Substitutions in a minibinder against a GNAT family acetyltransferase

The target is a GNAT family acetyltransferase from Weissella paramesenteroides: MAKLRIMTADEFQTYLQQGMRSYAAEKVKAEKISLSKATTLAQNEYQTLLPNGLETEKNYFYMVEEDVQVKGYIWLAAYRGNDEIAFVYDINIYPDFQNQGLGTQTLELATEKMKQYGYKYLRLHVFGHNKRAIHVYEKLGLHATDIVMEKEI

The starting binder, our first working design, has 91 residues: MSERARRAILDFAEALHRIVRENPKFASALDDFQKEIIQLLAEEIFGRELSESEVEEILSRLKEAAKEGKSPEEVADILERLFREKLGPPQ

Predicted complex (target, then binder):
Amino acid sequence: MAKLRIMTADEFQTYLQQGMRSYAAEKVKAEKISLSKATTLAQNEYQTLLPNGLETEKNYFYMVEEDVQVKGYIWLAAYRGNDEIAFVYDINIYPDFQNQGLGTQTLELATEKMKQYGYKYLRLHVFGHNKRAIHVYEKLGLHATDIVMEKEI
Amino acid sequence: MSERARRAILDFAEALHRIVRENPKFASALDDFQKEIIQLLAEEIFGRELSESEVEEILSRLKEAAKEGKSPEEVADILERLFREKLGPPQ
């Protein structure tokens, strides 16, 4: 059975650096700015989100662990300071362990952890084209709160 | 030095200054990321790489200056001077 374990300081540092690098790469691609500028922007953004890093209040960083092996991670936080809503900012199951129900299991474990902390809702974002993920989330009891719709003109 | 290059140096100095002064608990977690930015600036402005020890020295000097109460502009001046000392003139 999988479990959620709090990230160590070293694991968090690795996670943080990977997240900031990914953010910077997307900014270079989307906005065609220099890598140094995109990387500086990434630092500023993550500093705003996590002013005390791993110790930032109402932010929870877990490794997904099974059979003494780390298989993924999840970052949850209070949604915009609303202590009733826990938001999944990031969830990832490593490729070798995907399609084995571990993502569903991780969300169930996270739900129980957030209930223990007094949250009343679990919220996440999913792209509308990801029909399979939406179906899985609905089976877990999530429902849409907002839908953004678009048509070509 | 071009205005674009100076702006890049100042933007980084401001970001570093903010972390050191406002978020000290988070500052050490960003050391490796800040070293990466210093190296990117060296490459983009001067066309050359710094050694790992040179990057470490630069970061240490900038953080010390910020802790001592120097302004972001003064931190940027220090960074530019150290770049020129270690790398020569910009491209």

The site is mostly helical. One stretch of the target presents Gln13, Leu16, Gln17, Met20 and Arg21, and another runs from Leu35 to Gln47 before giving way to a loop that includes Pro51 and Glu55. The binder lays its second helix across this surface, with help from its first helix and the connecting loop. Every structure and effect described here comes from a computed assessment of the interface, not from measurement.

We begin in the binder's second helix, with tyrosine in place of Gln34, which rests against target Gln43. Here's my read on the prediction: probably a large loss in affinity. The mutant has no reliable modelled placement on the target, so I can only infer that the ring is too bulky for this spot. Gln34 stays.

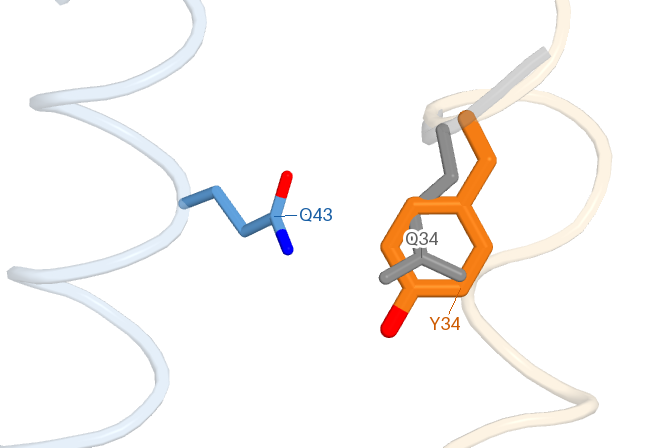
Tyrosine in place of Gln34 near target Gln43, with the old side chain gray, the new one orange and the target's residues blue. Throughout, dashed lines are the polar contacts of just the one model drawn; a bond that most other predictions lack is treated as absent in the text.

The next mutant has glutamine in place of Arg18 and valine in place of Ile37. From the first helix, Arg18 lies against target Gln47 and hydrogen bonds to Thr48, while Ile37, on the second, touches target Thr39. Seemingly, its predicted affinity is far lower than the working design's. No convincing complex emerges. Both side chains get shorter and may fall short of their partners, but I cannot divide the blame, and neither is kept.

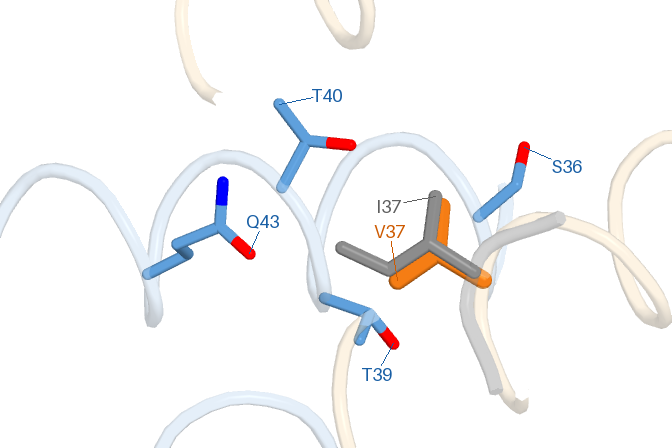
Valine in place of Ile37, with target Ser36, Thr39, Thr40 and Gln43.

Now take tyrosine in place of Phe33, a second-helix ring sitting among target Met20, Thr39, Ala42 and Gln43. The binder bearing it is predicted to stick better than the working design. Tyr33 still touches target Met20 and Thr39, reaches Gln17 and Arg21, and hydrogen bonds to the Thr39 backbone. Binder Ala15, Arg18 and Ala29 also pick up hydrogen bonds. The hydroxyl probably adds a polar anchor while preserving the ring's packing, and Tyr33 is carried forward.

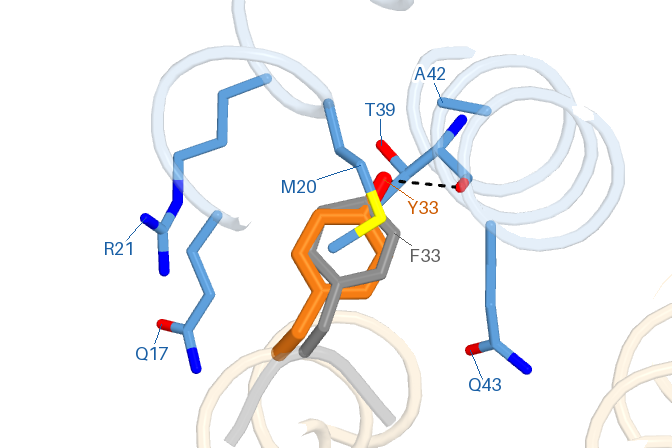
Tyrosine in place of Phe33, with target Gln17, Met20, Arg21, Thr39, Ala42 and Gln43.

On the first helix comes glutamate in place of Asp11, which only grazes target Lys37 and Thr40. My read is probably no real difference in computed affinity. The longer side chain forms a salt bridge with target Lys37, but at the rim, competition from water may leave that worth little. Asp11 stays.

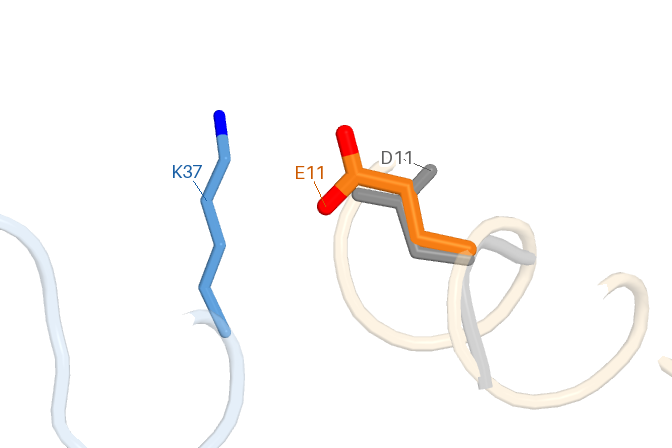
Glutamate in place of Asp11, with target Lys37.

Glutamate in place of Lys25 reverses a charge at the start of the second helix, where the lysine pairs with target Glu55. The modelled affinity seems about the same as the working design's. Glu25 makes no lasting contact with the target, which suggests that this peripheral salt bridge contributes little. The working design keeps its lysine.

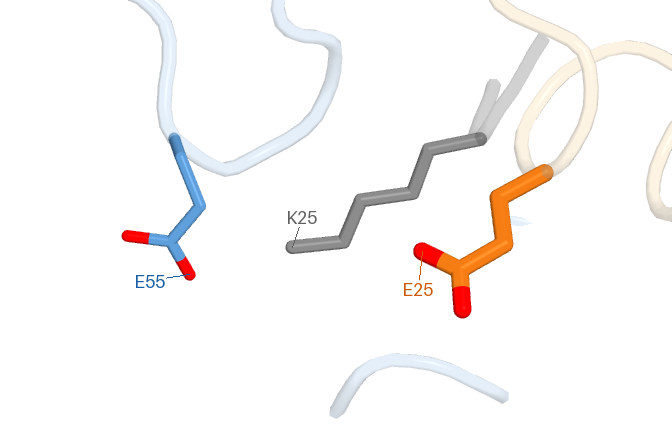
Glutamate in place of Lys25, with target Glu55.

Next, arginine in place of Asp11 accompanies alanine in place of Arg18. Asp11 brushes target Lys37 and Thr40, while Arg18 leans on target Gln47 and hydrogen bonds to Thr48 and the Asn44 backbone. The binder bearing both is expected to stick worse than the working design. Arg11 touches target Thr40 and Lys37, bringing like charges together, and Ala18 hardly reaches target Gln47. Binder Ala15 and Asn23 lose hydrogen bonds too. Repulsion, the missing Arg18 contacts or both could be responsible, and the pair is dropped.

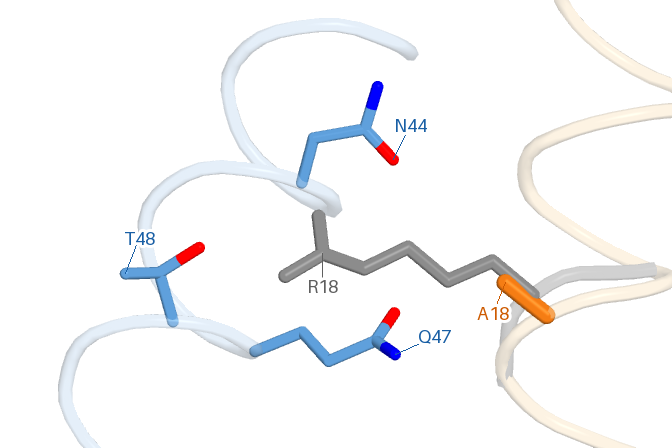
Alanine in place of Arg18, with target Asn44, Gln47 and Thr48.

Another mutant puts lysine in place of Glu36, which forms a salt bridge with target Arg21, and tyrosine in place of Ile37, which meets target Thr39. Here's my read on the pair: probably a large loss in predicted affinity. The binder finds no dependable position. Lysine facing arginine could be repulsive, and the tyrosine could crowd the target helix, but neither effect is isolated. Both are discarded.

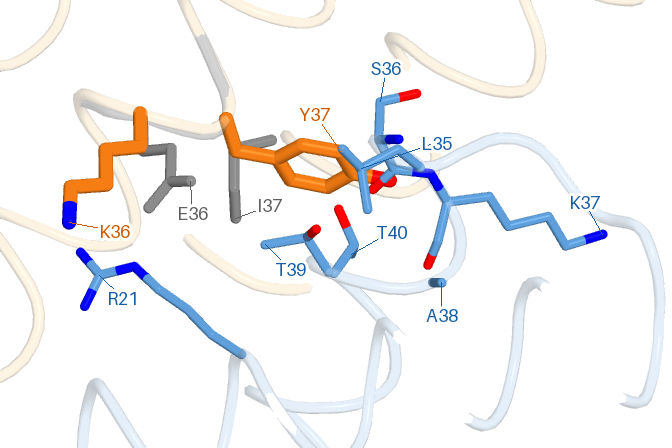
Tyrosine in place of Ile37 and lysine in place of Glu36, laid onto the earlier design's pose, with target Arg21 and Leu35 through Thr40.

Also on the second helix, histidine in place of Ala29 comes with aspartate in place of Glu36. The Ala29 backbone hydrogen bonds to target Gln13 and Gln17, and Glu36 pairs with target Arg21. Seemingly, this mutant's computed affinity is higher than the working design's. His29 retains the backbone bonds and settles against target Gln13, Asp36 preserves the salt bridge, and binder Phe26 gains contact with target Gln47. The ring may cover surface that alanine leaves open, or the shorter acid may fit better. They go forward together, with the credit unassigned.

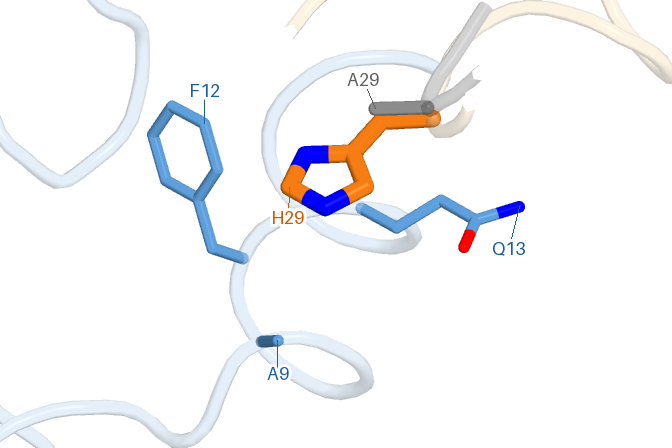
Histidine in place of Ala29, with target Ala9, Phe12 and Gln13.

Then we have glutamate in place of Arg18 and methionine in place of Asp32. Arg18 contacts target Gln47 and Thr48, while Asp32, on the second helix, skims target Gln17 and Arg21. This binder is predicted to stick far worse than the working design. Neither new side chain makes more than glancing contact, and binder Ala15 and His29 lose backbone hydrogen bonds. Every mutant so far lacking Arg18 has suffered, which points toward the arginine, though always with another substitution present. Neither change is kept.

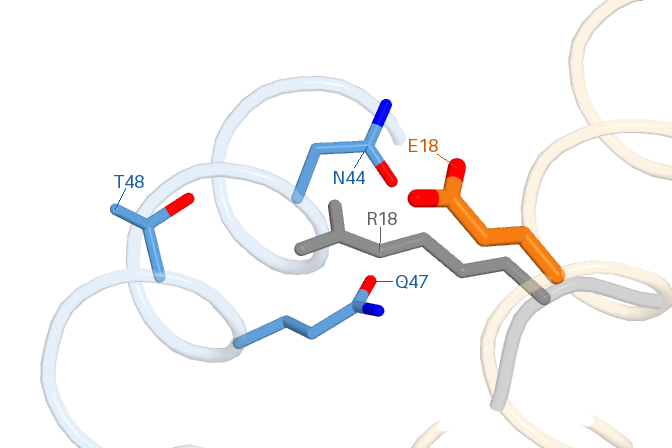
Glutamate in place of Arg18, with target Asn44, Gln47 and Thr48.

Asparagine in place of Asp32, on its own, neutralizes the side chain that skims target Gln17 and Arg21. I read the prediction as a probable loss in affinity. Asn32 still grazes target Arg21, and such faint contacts explain little. A longer-range attraction between the acid and that arginine is one possibility. Asp32 stays.

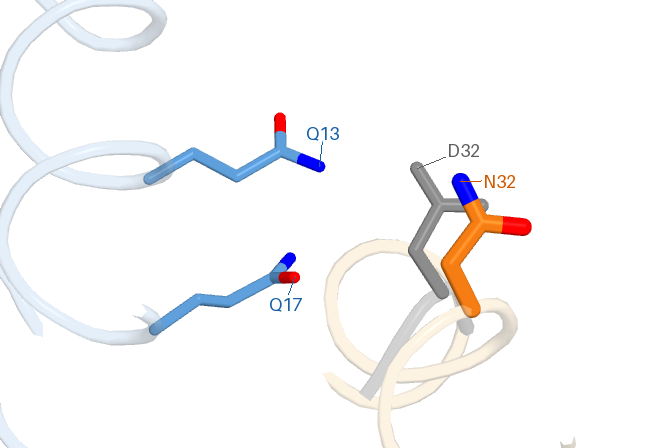
Asparagine in place of Asp32, with target Gln13 and Gln17.

Back on the first helix is glutamine in place of Ala15, whose backbone hydrogen bonds to target Gln43. The modelled affinity appears far lower than the working design's. Gln15 presses on target Thr40, and the backbone bond disappears. Binder Arg18 trades target Gln47 and Thr48 for Asn44, and binder His29 loses its bond to target Gln13. I suspect the larger side chain disturbs the close approach of the helices. Alanine is retained.

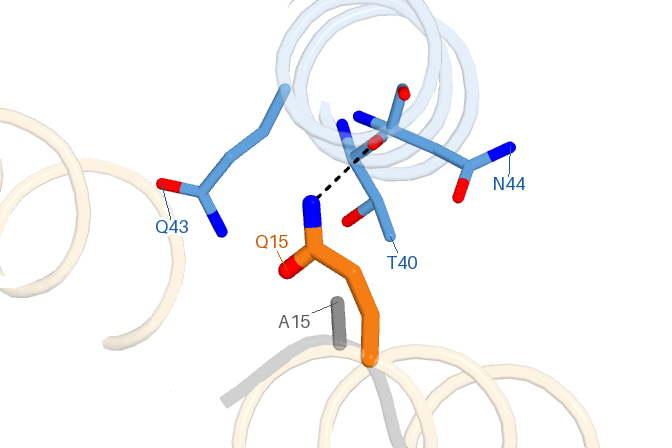
Glutamine in place of Ala15, with target Thr40, Gln43 and Asn44.

In the binder's connecting loop we have serine in place of Asn23, which hydrogen bonds to target Asn52 and the Pro51 backbone. The binder bearing serine is expected to stick better than the working design. Ser23 instead nestles against target Gln47 and hydrogen bonds to it. Binder Lys25 gains contact with target Asn52 and Glu55, and binder Arg18 bonds to target Asn44 rather than Thr48. The smaller residue may let the loop seat more comfortably. Binder Ala15 and His29 lose their bonds to target Gln43 and Gln13 here too, so those bonds look dispensable. Ser23 joins the working design.

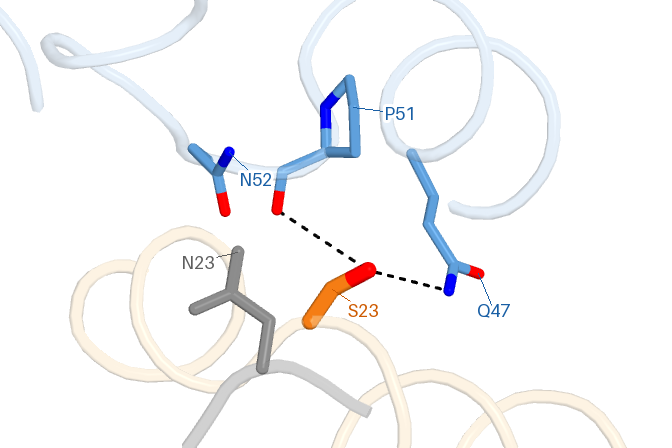
Serine in place of Asn23, with target Gln47, Pro51 and Asn52.

The following mutant has leucine in place of His29 and aspartate in place of Leu40, both on the second helix. His29 now lies against target Phe12, Gln13 and Leu16, with a backbone bond to Gln17, and Leu40 covers target Leu35 and Ser36. Here's my read: probably a large drop in predicted affinity. There is no trustworthy complex to inspect. A charge against target Leu35 would plausibly be costly, but losing the histidine may matter too. The pair is set aside.

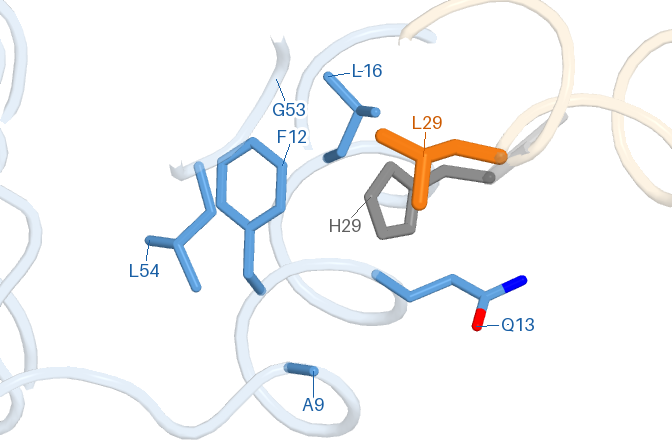
Leucine in place of His29, with target Ala9, Phe12, Gln13, Leu16, Gly53 and Leu54.

Glutamate in place of Ile19 changes a first-helix residue that rests on target Gln43 and Gln47. Seemingly, the computed affinity is far below the working design's. The binder's placement becomes uncertain. Glutamines offer methylene groups for nonpolar packing, and I infer that a carboxylate sheltered against them would give up water for little return. Ile19 stays.

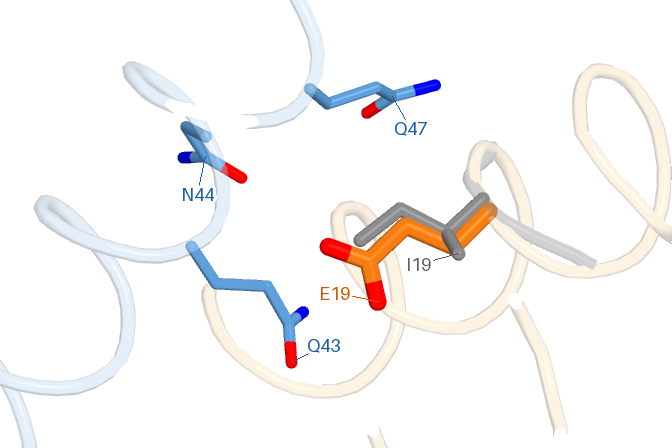
Glutamate in place of Ile19, laid onto the earlier design's pose, with target Gln43, Asn44 and Gln47.

Glutamate in place of Asp11 comes up again, now with the aspartate just brushing target Thr40. This binder is predicted to stick about as well as the working design. Glu11 only grazes target Lys37 and Thr40, without a salt bridge this time, as would suit a rim position indifferent to the acid's length. It is not adopted.

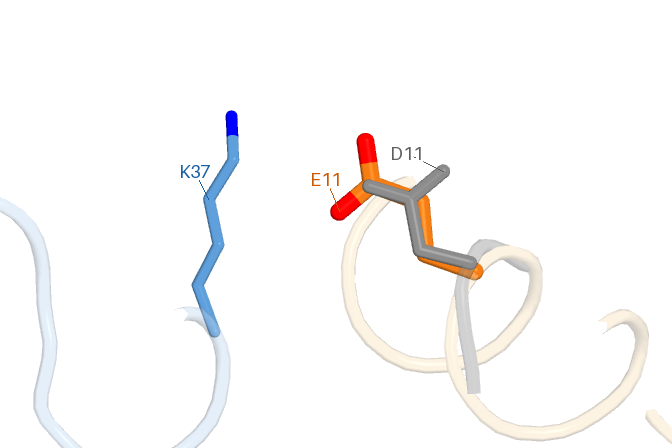
Glutamate in place of Asp11, with target Lys37.

Farther along the second helix is alanine in place of Glu44, which lies against target Ser36 and hydrogen bonds to both its side chain and its backbone. My read is probably a large loss in modelled affinity. Ala44 has no persistent target contact, and binder His29 and Tyr33 lose interactions with target Gln17. The carboxylate likely caps the start of the target helix and so steadies the binder's second helix along its length. Glu44 is kept.

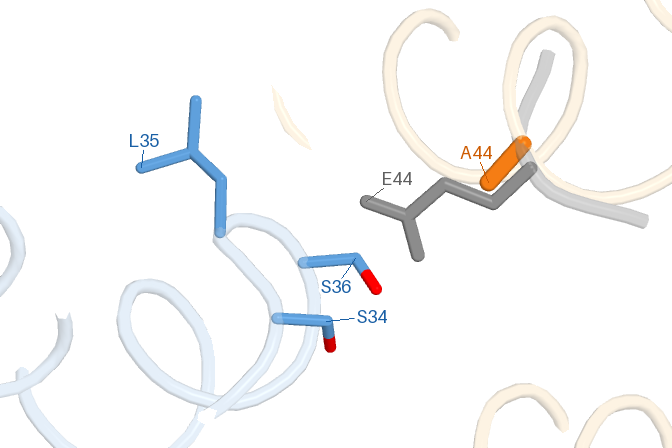
Alanine in place of Glu44, with target Ser34, Leu35 and Ser36.

The best design overall carries Ser23, His29, Tyr33 and Asp36, has a confidently modelled interface, and is predicted to bind far better than the starting binder: MSERARRAILDFAEALHRIVRESPKFASHLDDYQKDIIQLLAEEIFGRELSESEVEEILSRLKEAAKEGKSPEEVADILERLFREKLGPPQ

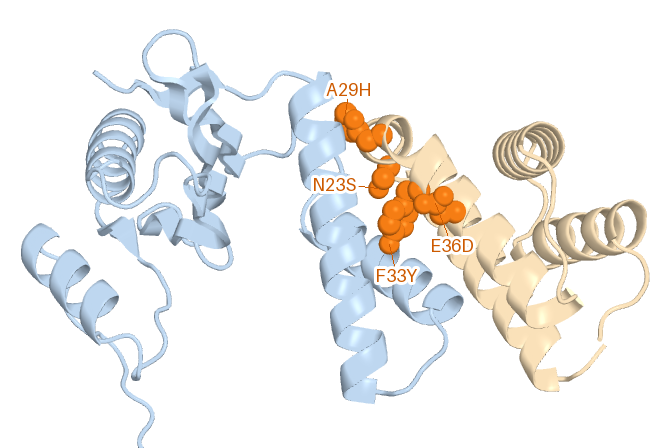
The whole final complex, with the target pale blue, the binder pale orange and the side chains that differ from the start as orange spheres.

The predictions favor a binder whose second helix combines a packing surface with polar anchors. Phe26, His29, Leu30 and Tyr33 cover the patch around target Leu16 and Met20, with the tyrosine also bonding to the target's Thr39 backbone, and aliphatic Ile37, Leu40 and Leu41 continue over target Thr39, Leu35 and Ser36. Acids are favored at binder positions 32 and 36, near target Arg21, and glutamate at 44 against target Ser36. Around target Gln43 and Gln47, the preferred binder residues are a small Ala15, a nonpolar Ile19, and hydrogen-bonding Arg18, Ser23 and Gln34. The evidence for positions 18, 29, 36, 37 and 40 comes from paired substitutions, and that for 26, 30 and 41 from contacts alone.

The predictions argue against bulk at binder positions 15 and 34, an acid at 19 and possibly 40, and removal of the carboxylates at 32 and 44. Making or breaking rim salt bridges at 11 and 25 leaves expected binding about the same.